Redesigning a Nanobody Against a DUF3788 Domain-Containing Protein, One Edit at a Time

The target is a DUF3788 domain-containing protein, and the sequence used here may be one domain of it. The binder is a nanobody, a single antibody domain that meets its target mainly through loops called CDRs. All structures and outcomes below were computed, not measured. Residues are numbered sequentially along each chain.

Target sequence: MTTEYQRMMDGTHAPDEQEIADFIGKPANDAWTKLRQFLKENYDIVPEMIFDKKHGWDIRYRKSGKTLVTLTPEKGAVRVLIVLGKEESEKALSMRNELSTKMYELIKNTKQLHDGRWLWIRLFHTKDAEDIEKLLPIKRKPKKTKT

Starting nanobody sequence: QVQLVESGGGLVQAGDSLRLSCAASGRGFSDYTMGWFRQALGKEREFVAVITPGFGIAYYTDSVKGRFTISRDNAKNTVYLQMNSLKPEDTAVYYCARTSRPRVRNVTDISNYGYWGQGTQVTVSS

Structure prediction before any mutation:
């Protein structure tokens, strides 16, 4: 059974934070909020709003020419793109006991291409964000919180 | 009363970098979208970059994407624009602005911005 995922496709109207959360809807918008909080707390990166005519609005975390993660609001879900380089993939595959079985199998079964291993992950609930939070440090060391 | 004061403008050569700052006074800085607009001689004031409150999302006009970075420091009531790889067409008066209300739609629409700084001149020579 094929499920079509609606995306924010009006390139003439950049959505704000509330519009994004409303479009995603409960319970997935809790996963969105959890992941956005994790990113703010652990990385000094302000994401940018990017429109793609084919895929809609994306929220991209990119710094110094390197993309950490890209988030795509969908109705009922958050789609997460993480692209792992070869060395990053080796580190991720060594994390069998730290990642969910679902995430480990996704990584294992995703082909390593010339331009990376492209992991497309959908979050539906807050628990789904936990694997993302464990993978991101492989790509970029988290900052230390100062008080 | 909201006051916005820009600094950091100047004369530079193409390819150089500049960092603009905007100090805001008044209550509730962290609740508002802040941003930068620019006006070149003989042209309308145009959107450059804005940053939403909370977790924060940056929005950029196409001509500056990849070269300019907006950020904010809520503890200092300050918004910044890091401008790298400057081009002669970036020459303009740059204005700091804040939205009239905390929750606005169309954050890149200049009509939503009710508070403005005096502007700071950026001139990029070839």
């Amino acid at each position: 059974m094929t499920t079509e995922y609606q995306r924010m496709m009006d390139g003439t109207h950049a959505p704000d934070e509330q519009e994004i959360a409303d479009f995603i809807g409960k319970p997935a918008n809790d996963a969105w909020t959890k992941l956005r909080q994790f990113l703010k707390e652990n990385y000094d990166i302000v994401p940018e709003m990017i429109f793609d005519k084919k895929h809609g609005w994306d929220i991209r975390y990119r710094k110094s020419g390197k993309t950490l993660v890209t988030l795509t609001p969908e109705k009922g879900a958050v789609r997460v793109l993480i692209v792992l380089g070869k060395e990053e993939s080796e580190k991720a595959l060594s994390m069998r006991n730290e990642l969910s079985t679902k995430m480990y199998e996704l990584i294992k079964n995703t082909k390593q291409l010339h331009d990376g291993r492209w992991l497309w992950i959908r979050l539906f609930h807050t628990k789904d964000a936990e694997d993302i939070e464990k993978l991101l440090p492989i790509k970029r060391k988290p900052k230390k919180t100062k008080t | 009363q909201v006051q916005l004061v820009e600094s950091g403008g100047g004369l530079v050569q193409a390819g150089d970098s500049l960092r603009l700052s905007c100090a805001a006074s008044g209550r509730g800085f962290s609740d508002y979208t802040m941003g930068w607009f620019r006006q070149a001689l003989g042209k309308e004031r145009e959107f450059v970059a804005v940053i939403t409150p909370g977790f924060g999302i940056a929005y950029y006009t196409d001509s500056v994407k990849g070269r300019f970075t907006i950020s904010r420091d809520n503890a200092k009531n300050t918004v910044y624009l890091q401008m790298n790889s400057l081009k002669p067409e970036d020459t303009a008066v740059y204005y700091c602005a804040r939205t009239s209300r905390p929750r606005v739609r169309n954050v890149t629409d200049i009509s939503n911005y009710g508070y403005w700084g005096q502007g700071t001149q950026v001139t990029v020579s070839s």

The site on the target combines several surfaces. A loop from Thr12 to Asp16 runs into a helix that carries Glu17 and Glu19. A second helix presents Thr33, Arg36, Gln37 and Lys40, and beside them lies a stretch with Val46, Pro47, Glu48 and Met49. The site therefore offers acidic, basic and greasy patches close together.

In the starting model, the binder's CDR2 covered the second helix and the Val46 to Met49 stretch. Phe55 lay against the helix, Ile57 sat among Glu17, Arg36 and Met49, and the backbone of Ala58 paired with that of Pro47 and Met49. Tyr59 rested on Ala14 and Met49, and its side chain hydrogen-bonded to the backbone of Pro15. From CDR3, Arg105 formed salt bridges with Asp16 and Glu19, and Asn106 hydrogen-bonded to His13. This design was the first baseline.

The first step tested G56L, in the middle of CDR2. It came out level with the baseline in the prediction, so the baseline stayed. Gly56 had offered only a backbone hydrogen bond to the target's Arg36. Leu56 kept that bond and added contact with Val46. Greasy contact with Val46 is reasonable chemistry, but here it probably added too little to matter.

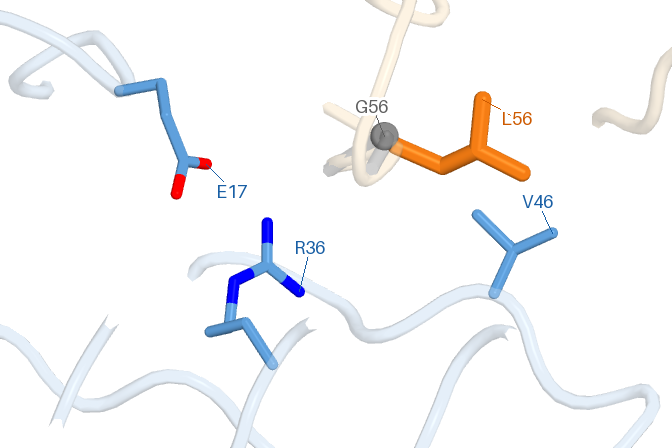
Close-up of G56L, with the old side chain in gray, the new one in orange and the target's Glu17, Arg36 and Val46 in blue. Dashes in these pictures mark polar contacts in a single prediction; the text counts only contacts that most of the models share.

The second step tested Y59K, at the end of CDR2. By the predicted score it was far inferior to the baseline and was not kept. Tyr59 had covered Ala14 and Met49 while bonding to the backbone of Pro15. With Lys59, the model gave no dependable placement of the binder. A likely reason is that lysine has no aromatic ring to lay over Ala14 and Met49.

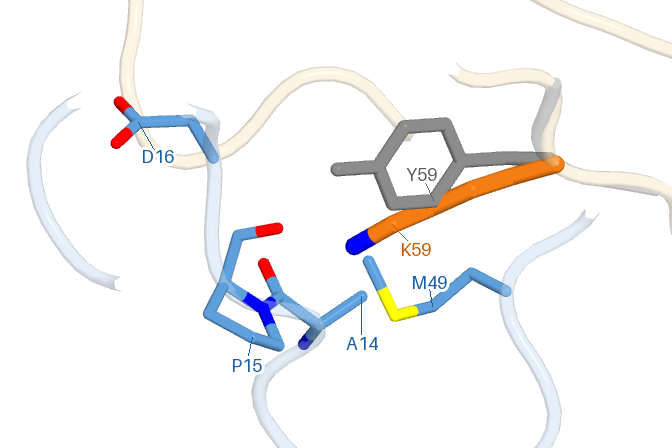
Close-up of Y59K, the variant laid onto the earlier design's pose, with the target's Ala14, Pro15, Asp16 and Met49.

In the third step the edit was I57R, also in CDR2. It scored far below the baseline in the prediction, and the baseline stood. Ile57 had nestled against Glu17, Arg36 and Met49, whereas the arginine variant could not be placed reliably. Glu17 might have welcomed a positive charge, but a long charged side chain is probably a poor substitute for a compact greasy one beside Met49.

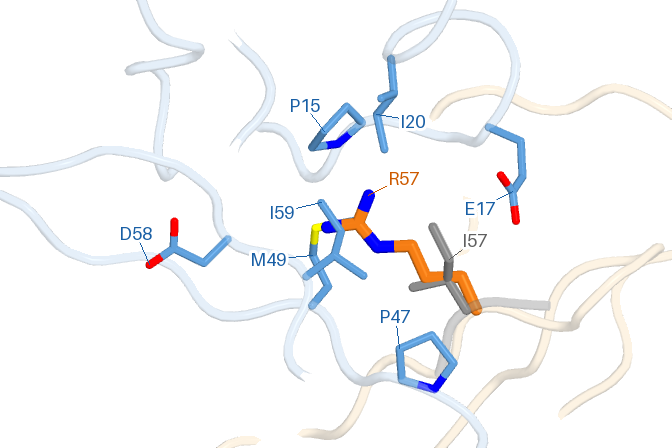
Close-up of I57R, the variant laid onto the earlier design's pose, with the target's Pro15, Glu17, Ile20, Pro47, Met49, Asp58 and Ile59.

The fourth step tested F55L, at the tip of CDR2. It was superior to the baseline by the predicted score and became the new baseline. Phe55 had lain across Thr33, Arg36, Gln37 and Lys40. Leu55 kept all of these neighbors except Thr33. The contacts alone do not account for the gain, since none was added; perhaps the smaller greasy side chain simply fits this helix better.

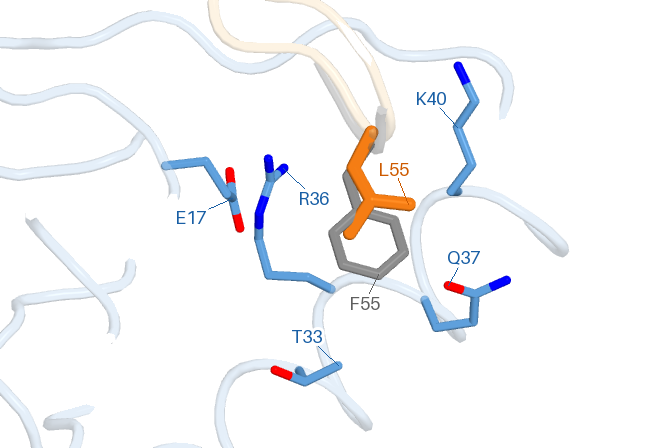
Close-up of F55L, with the target's Glu17, Thr33, Arg36, Gln37 and Lys40.

The fifth step, on the design now carrying Leu55, tested G54N. It came out behind in the prediction, and the baseline was unchanged. Gly54 had only grazed Lys40. Asn54 hydrogen-bonded to Glu17 through its side chain, and its backbone bonded to Glu17 and Lys40. Meanwhile Leu55 shifted toward Glu17 and lost its contact with Gln37 and Lys40, and Gly56 lost its bond to Arg36. The new polar contacts probably did not repay that disturbance.

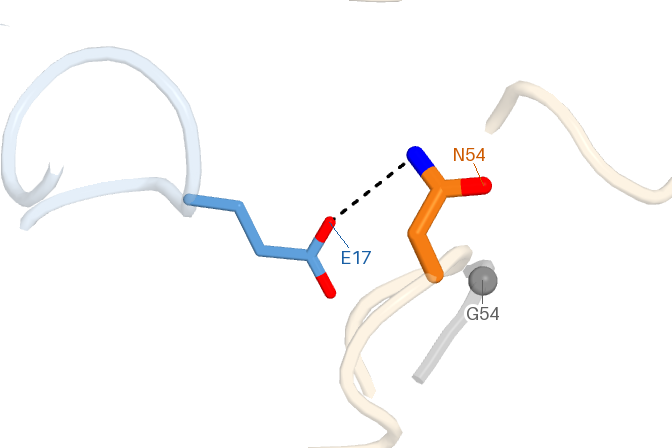
Close-up of G54N, with the target's Glu17.

In the sixth step the edit was P53G, just before that glycine. It came out ahead of the baseline in the prediction and was carried forward alongside Leu55. Pro53 had made no lasting contact with the target, and Gly53 came only marginally near Glu17. The changes were in its neighbors: Thr52 now touched Glu17, and the backbones of Leu55 and Ile57 bonded to Lys40 and Glu17, while Gly56 gave up its bond to Arg36. Glycine is more flexible than proline, which may have let the loop settle into these contacts.

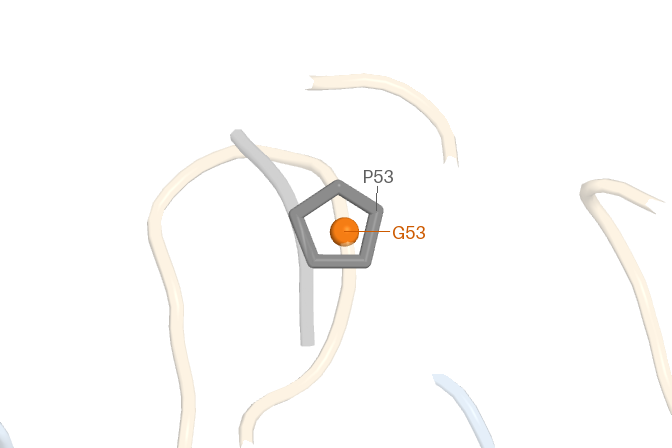
Close-up of P53G, where no target residue is close enough to be drawn.

The seventh step tested G54F, on the design with Leu55 and Gly53. It scored far below the baseline in the prediction and was dropped. Gly54 had lain at the fringe of the interface, near Glu17, and with Phe54 the model found no trustworthy arrangement. Glycine's lack of a side chain may be what this turn needs, an idea that also fits the weaker result with asparagine.

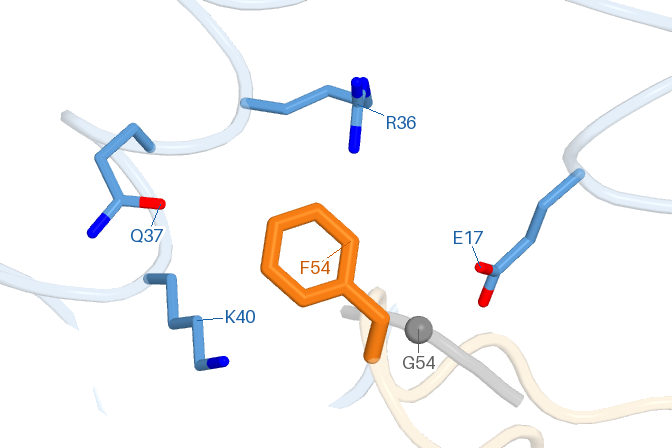
Close-up of G54F, with the target's Glu17, Arg36, Gln37 and Lys40.

The eighth step moved to CDR3 with V107L. This edit was inferior to the baseline by the predicted score, so Val107 stayed. Val107 had paired backbone to backbone with Ala14 while its side chain touched Ala14 and Asp16. Leu107 kept only the contact with Asp16, and in CDR2 the backbone bonds from Leu55 to Lys40 and from Gly56 and Ile57 to Glu17 disappeared. The slightly larger side chain probably cost the close pairing with Ala14.

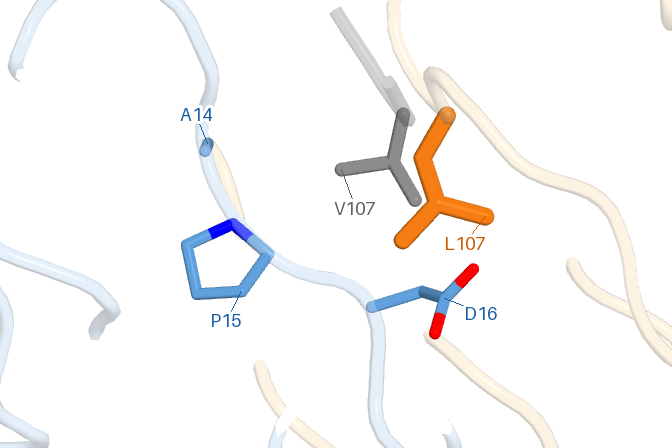
Close-up of V107L, with the target's Ala14, Pro15 and Asp16.

In the ninth step the edit was G56F. It scored below the baseline in the prediction and was not adopted. In this baseline the backbone of Gly56 bonded to Glu17. Phe56 bonded to Arg36 instead and covered Val46, much as Leu56 had, but Leu55 lost its bond to Lys40, and Ile57 lost its bond to Glu17 and its contact with Pro47. Contact with Val46 again seems to have been worth little, this time against a loss of backbone bonds.

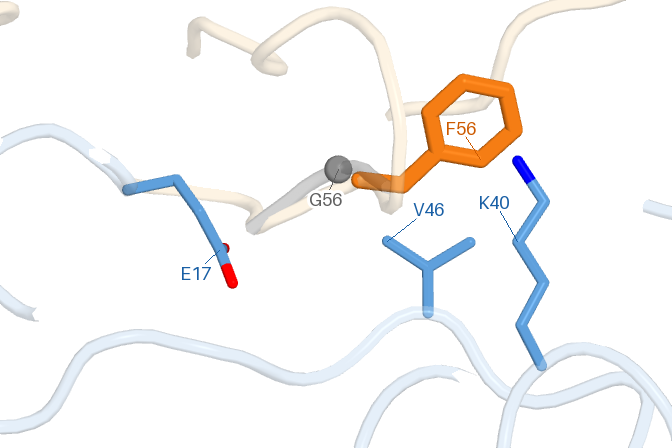
Close-up of G56F, with the target's Glu17, Lys40 and Val46.

The tenth step tested I57Y. By the predicted score it was inferior, and Ile57 remained. Ile57 had touched Glu17, Arg36, Pro47 and Met49, with a backbone bond to Glu17. Tyr57 reached more of the target, including Asp16 and Ile20, and its side chain bonded to the backbone of Pro15, Asp16 and Glu17. It gave up the contact with Arg36 and its own backbone bond, however, and Thr52 lost its hold on Glu17. The larger side chain probably displaced neighbors that were already well placed.

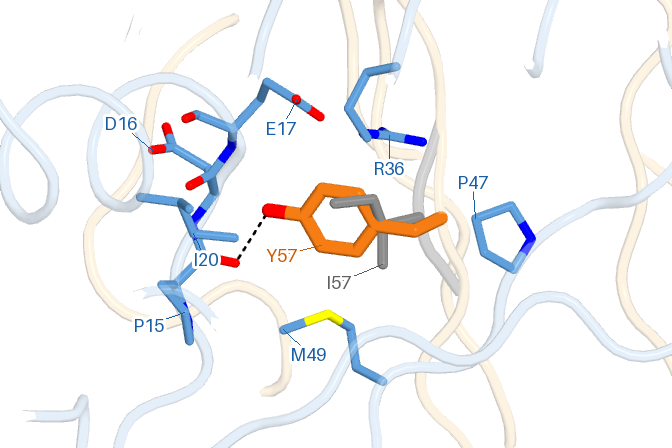
Close-up of I57Y, with the target's Pro15, Asp16, Glu17, Ile20, Arg36, Pro47 and Met49.

The eleventh step tested T52N, near the start of CDR2. It came out behind the baseline in the prediction and was set aside. Thr52 had both hydrogen-bonded to Glu17 and rested against it; Asn52 made only faint contact with Asp16 and Glu17. The backbone bonds from Leu55, Gly56 and Ile57 to Lys40 and Glu17 were lost as well. Asparagine is also polar, so polarity alone was evidently not enough, and the shape of threonine may matter.

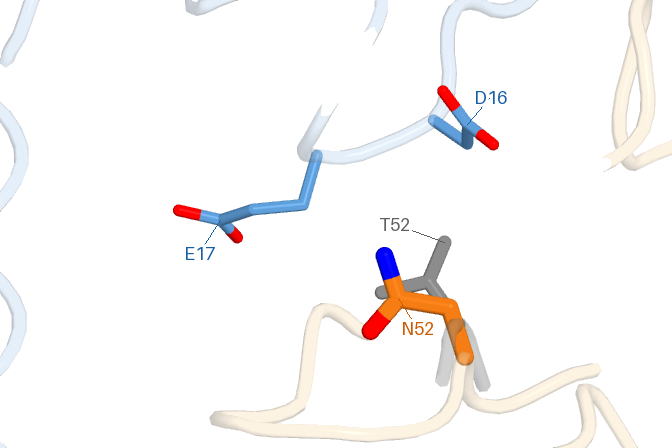
Close-up of T52N, with the target's Asp16 and Glu17.

In the twelfth step the edit was R103H, in CDR3. It was on a par with the baseline in the prediction, so Arg103 was retained. Arg103 had formed salt bridges with Asp16 and Asp22 and lain along Gln18. His103 lost both salt bridges but hydrogen-bonded to Gln18 and stayed against it. The contact with Gln18 may have offset the lost charge pairing.

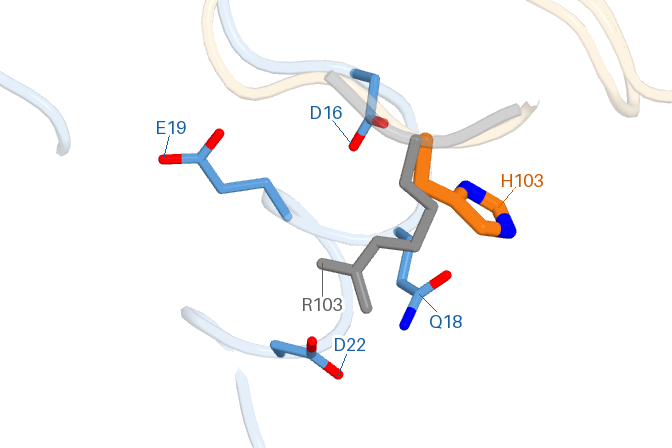
Close-up of R103H, with the target's Asp16, Gln18, Glu19 and Asp22.

The thirteenth step tested G54S. It was far inferior by the predicted score, and Gly54 was kept. The glycine had merely skirted Glu17, and the serine variant yielded no reliable placement. Serine is small, so bulk alone cannot explain the losses at this position; the backbone freedom unique to glycine is a likelier reason.

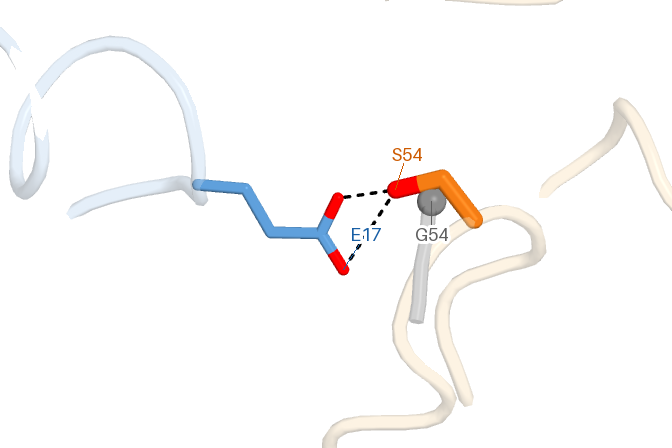
Close-up of G54S, with the target's Glu17.

The fourteenth step tested R105L. It came out even with the baseline in the prediction, and the baseline was left as it was. By this stage Arg105 no longer made its original salt bridges; it lay against His13, with a backbone bond to the same residue. Leu105 had only slight contact there. The side chain at this position probably contributed little in this pose.

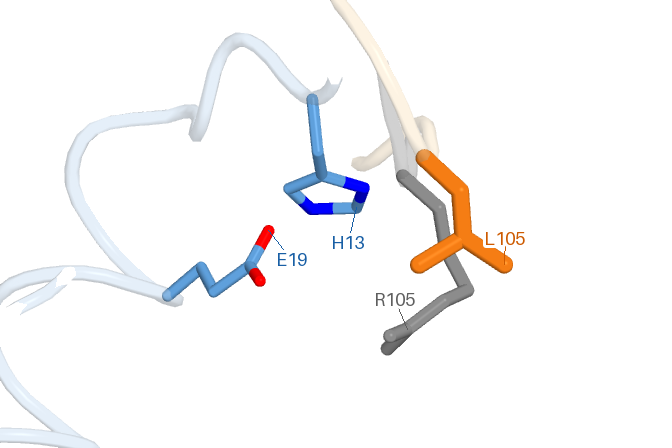
Close-up of R105L, with the target's His13 and Glu19.

In the fifteenth step the edit was T108S. It scored far below the baseline in the prediction and was rejected. Thr108 had rested on Ala14, and with Ser108 the model lost any dependable pose. Serine lacks threonine's methyl group, which may have helped cover Ala14, but so small a contact does not explain so large a drop.

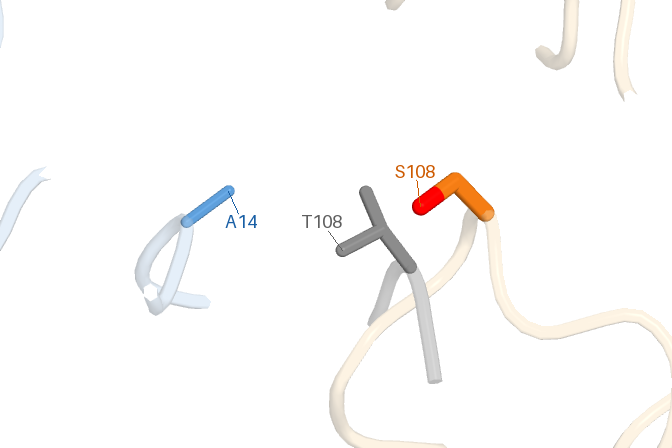
Close-up of T108S, with the target's Ala14.

The sixteenth step tested A58N. It came out far behind the baseline in the prediction, so Ala58 stayed. The backbone of Ala58 had paired with that of Pro47 and Met49, and no credible placement emerged for Asn58. A larger, polar side chain was probably hard to accommodate where the two backbones run so close.

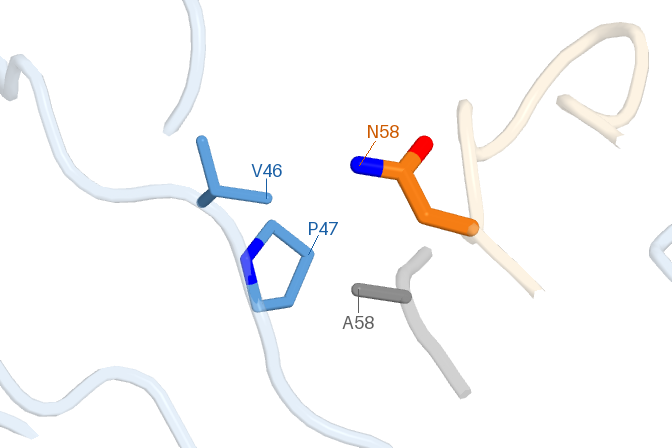
Close-up of A58N, with the target's Val46 and Pro47.

The seventeenth step returned to CDR3 with V107Y. It was far inferior to the baseline by the predicted score and was not kept. Tyr107 gained side-chain bonds to the backbone of Ala14 and Pro15, and Arg105 regained a salt bridge with Glu19. Yet the backbone pairing with Ala14 was lost, as it had been with leucine, along with CDR2 contacts to Glu17. That pairing probably needs a compact residue.

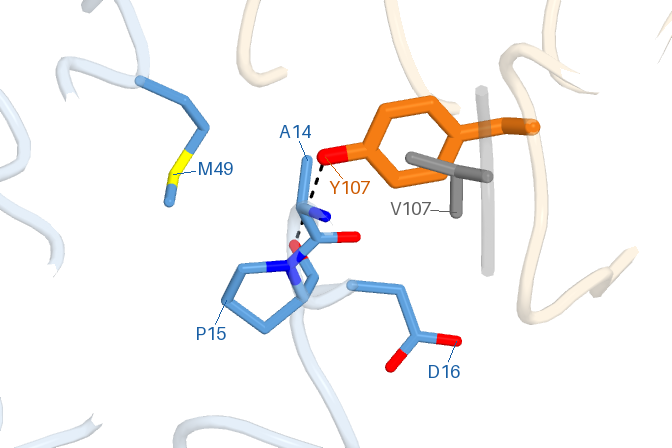
Close-up of V107Y, with the target's Ala14, Pro15, Asp16 and Met49.

The best design was therefore the starting nanobody with F55L + P53G, which came out far ahead of the start in the prediction.

Final nanobody sequence: QVQLVESGGGLVQAGDSLRLSCAASGRGFSDYTMGWFRQALGKEREFVAVITGGLGIAYYTDSVKGRFTISRDNAKNTVYLQMNSLKPEDTAVYYCARTSRPRVRNVTDISNYGYWGQGTQVTVSS

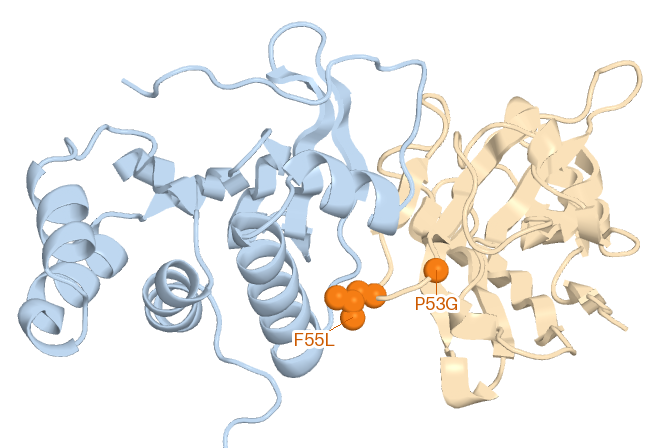
The whole final complex, with the target in pale blue, the binder in pale orange and the side chains that differ from the start as orange spheres.

The predictions favor a binder whose CDR2 lies close against this target and whose CDR3 holds the loop around Ala14. At position 55, they favor a mid-sized greasy side chain, leucine over phenylalanine, against Arg36, Gln37 and Lys40. Position 57 wants compact, greasy isoleucine near Glu17 and Met49, since both arginine and tyrosine fell behind. Tyr59 suits Ala14, Met49 and the backbone of Pro15, and lysine was a poor replacement. Thr52 serves Glu17 better than asparagine did.

The loop's backbone matters as much as its side chains. Glycine was favored over proline at 53 and over every alternative tried at 54, whether small, polar or aromatic. At 56, leucine was neutral in the starting design and phenylalanine was worse in a later one, so glycine is the safer choice. Ala58 should stay small beside Pro47 and Met49.

In CDR3, Val107 should stay compact to pair with Ala14, and Thr108 should be left alone, though the reason is unclear. Positions 103 and 105 look more tolerant: histidine and leucine, respectively, cost nothing clear there. What to avoid is bulk or charge where the chains run close, and new contacts bought by disturbing the backbone bonds to Glu17 and Lys40.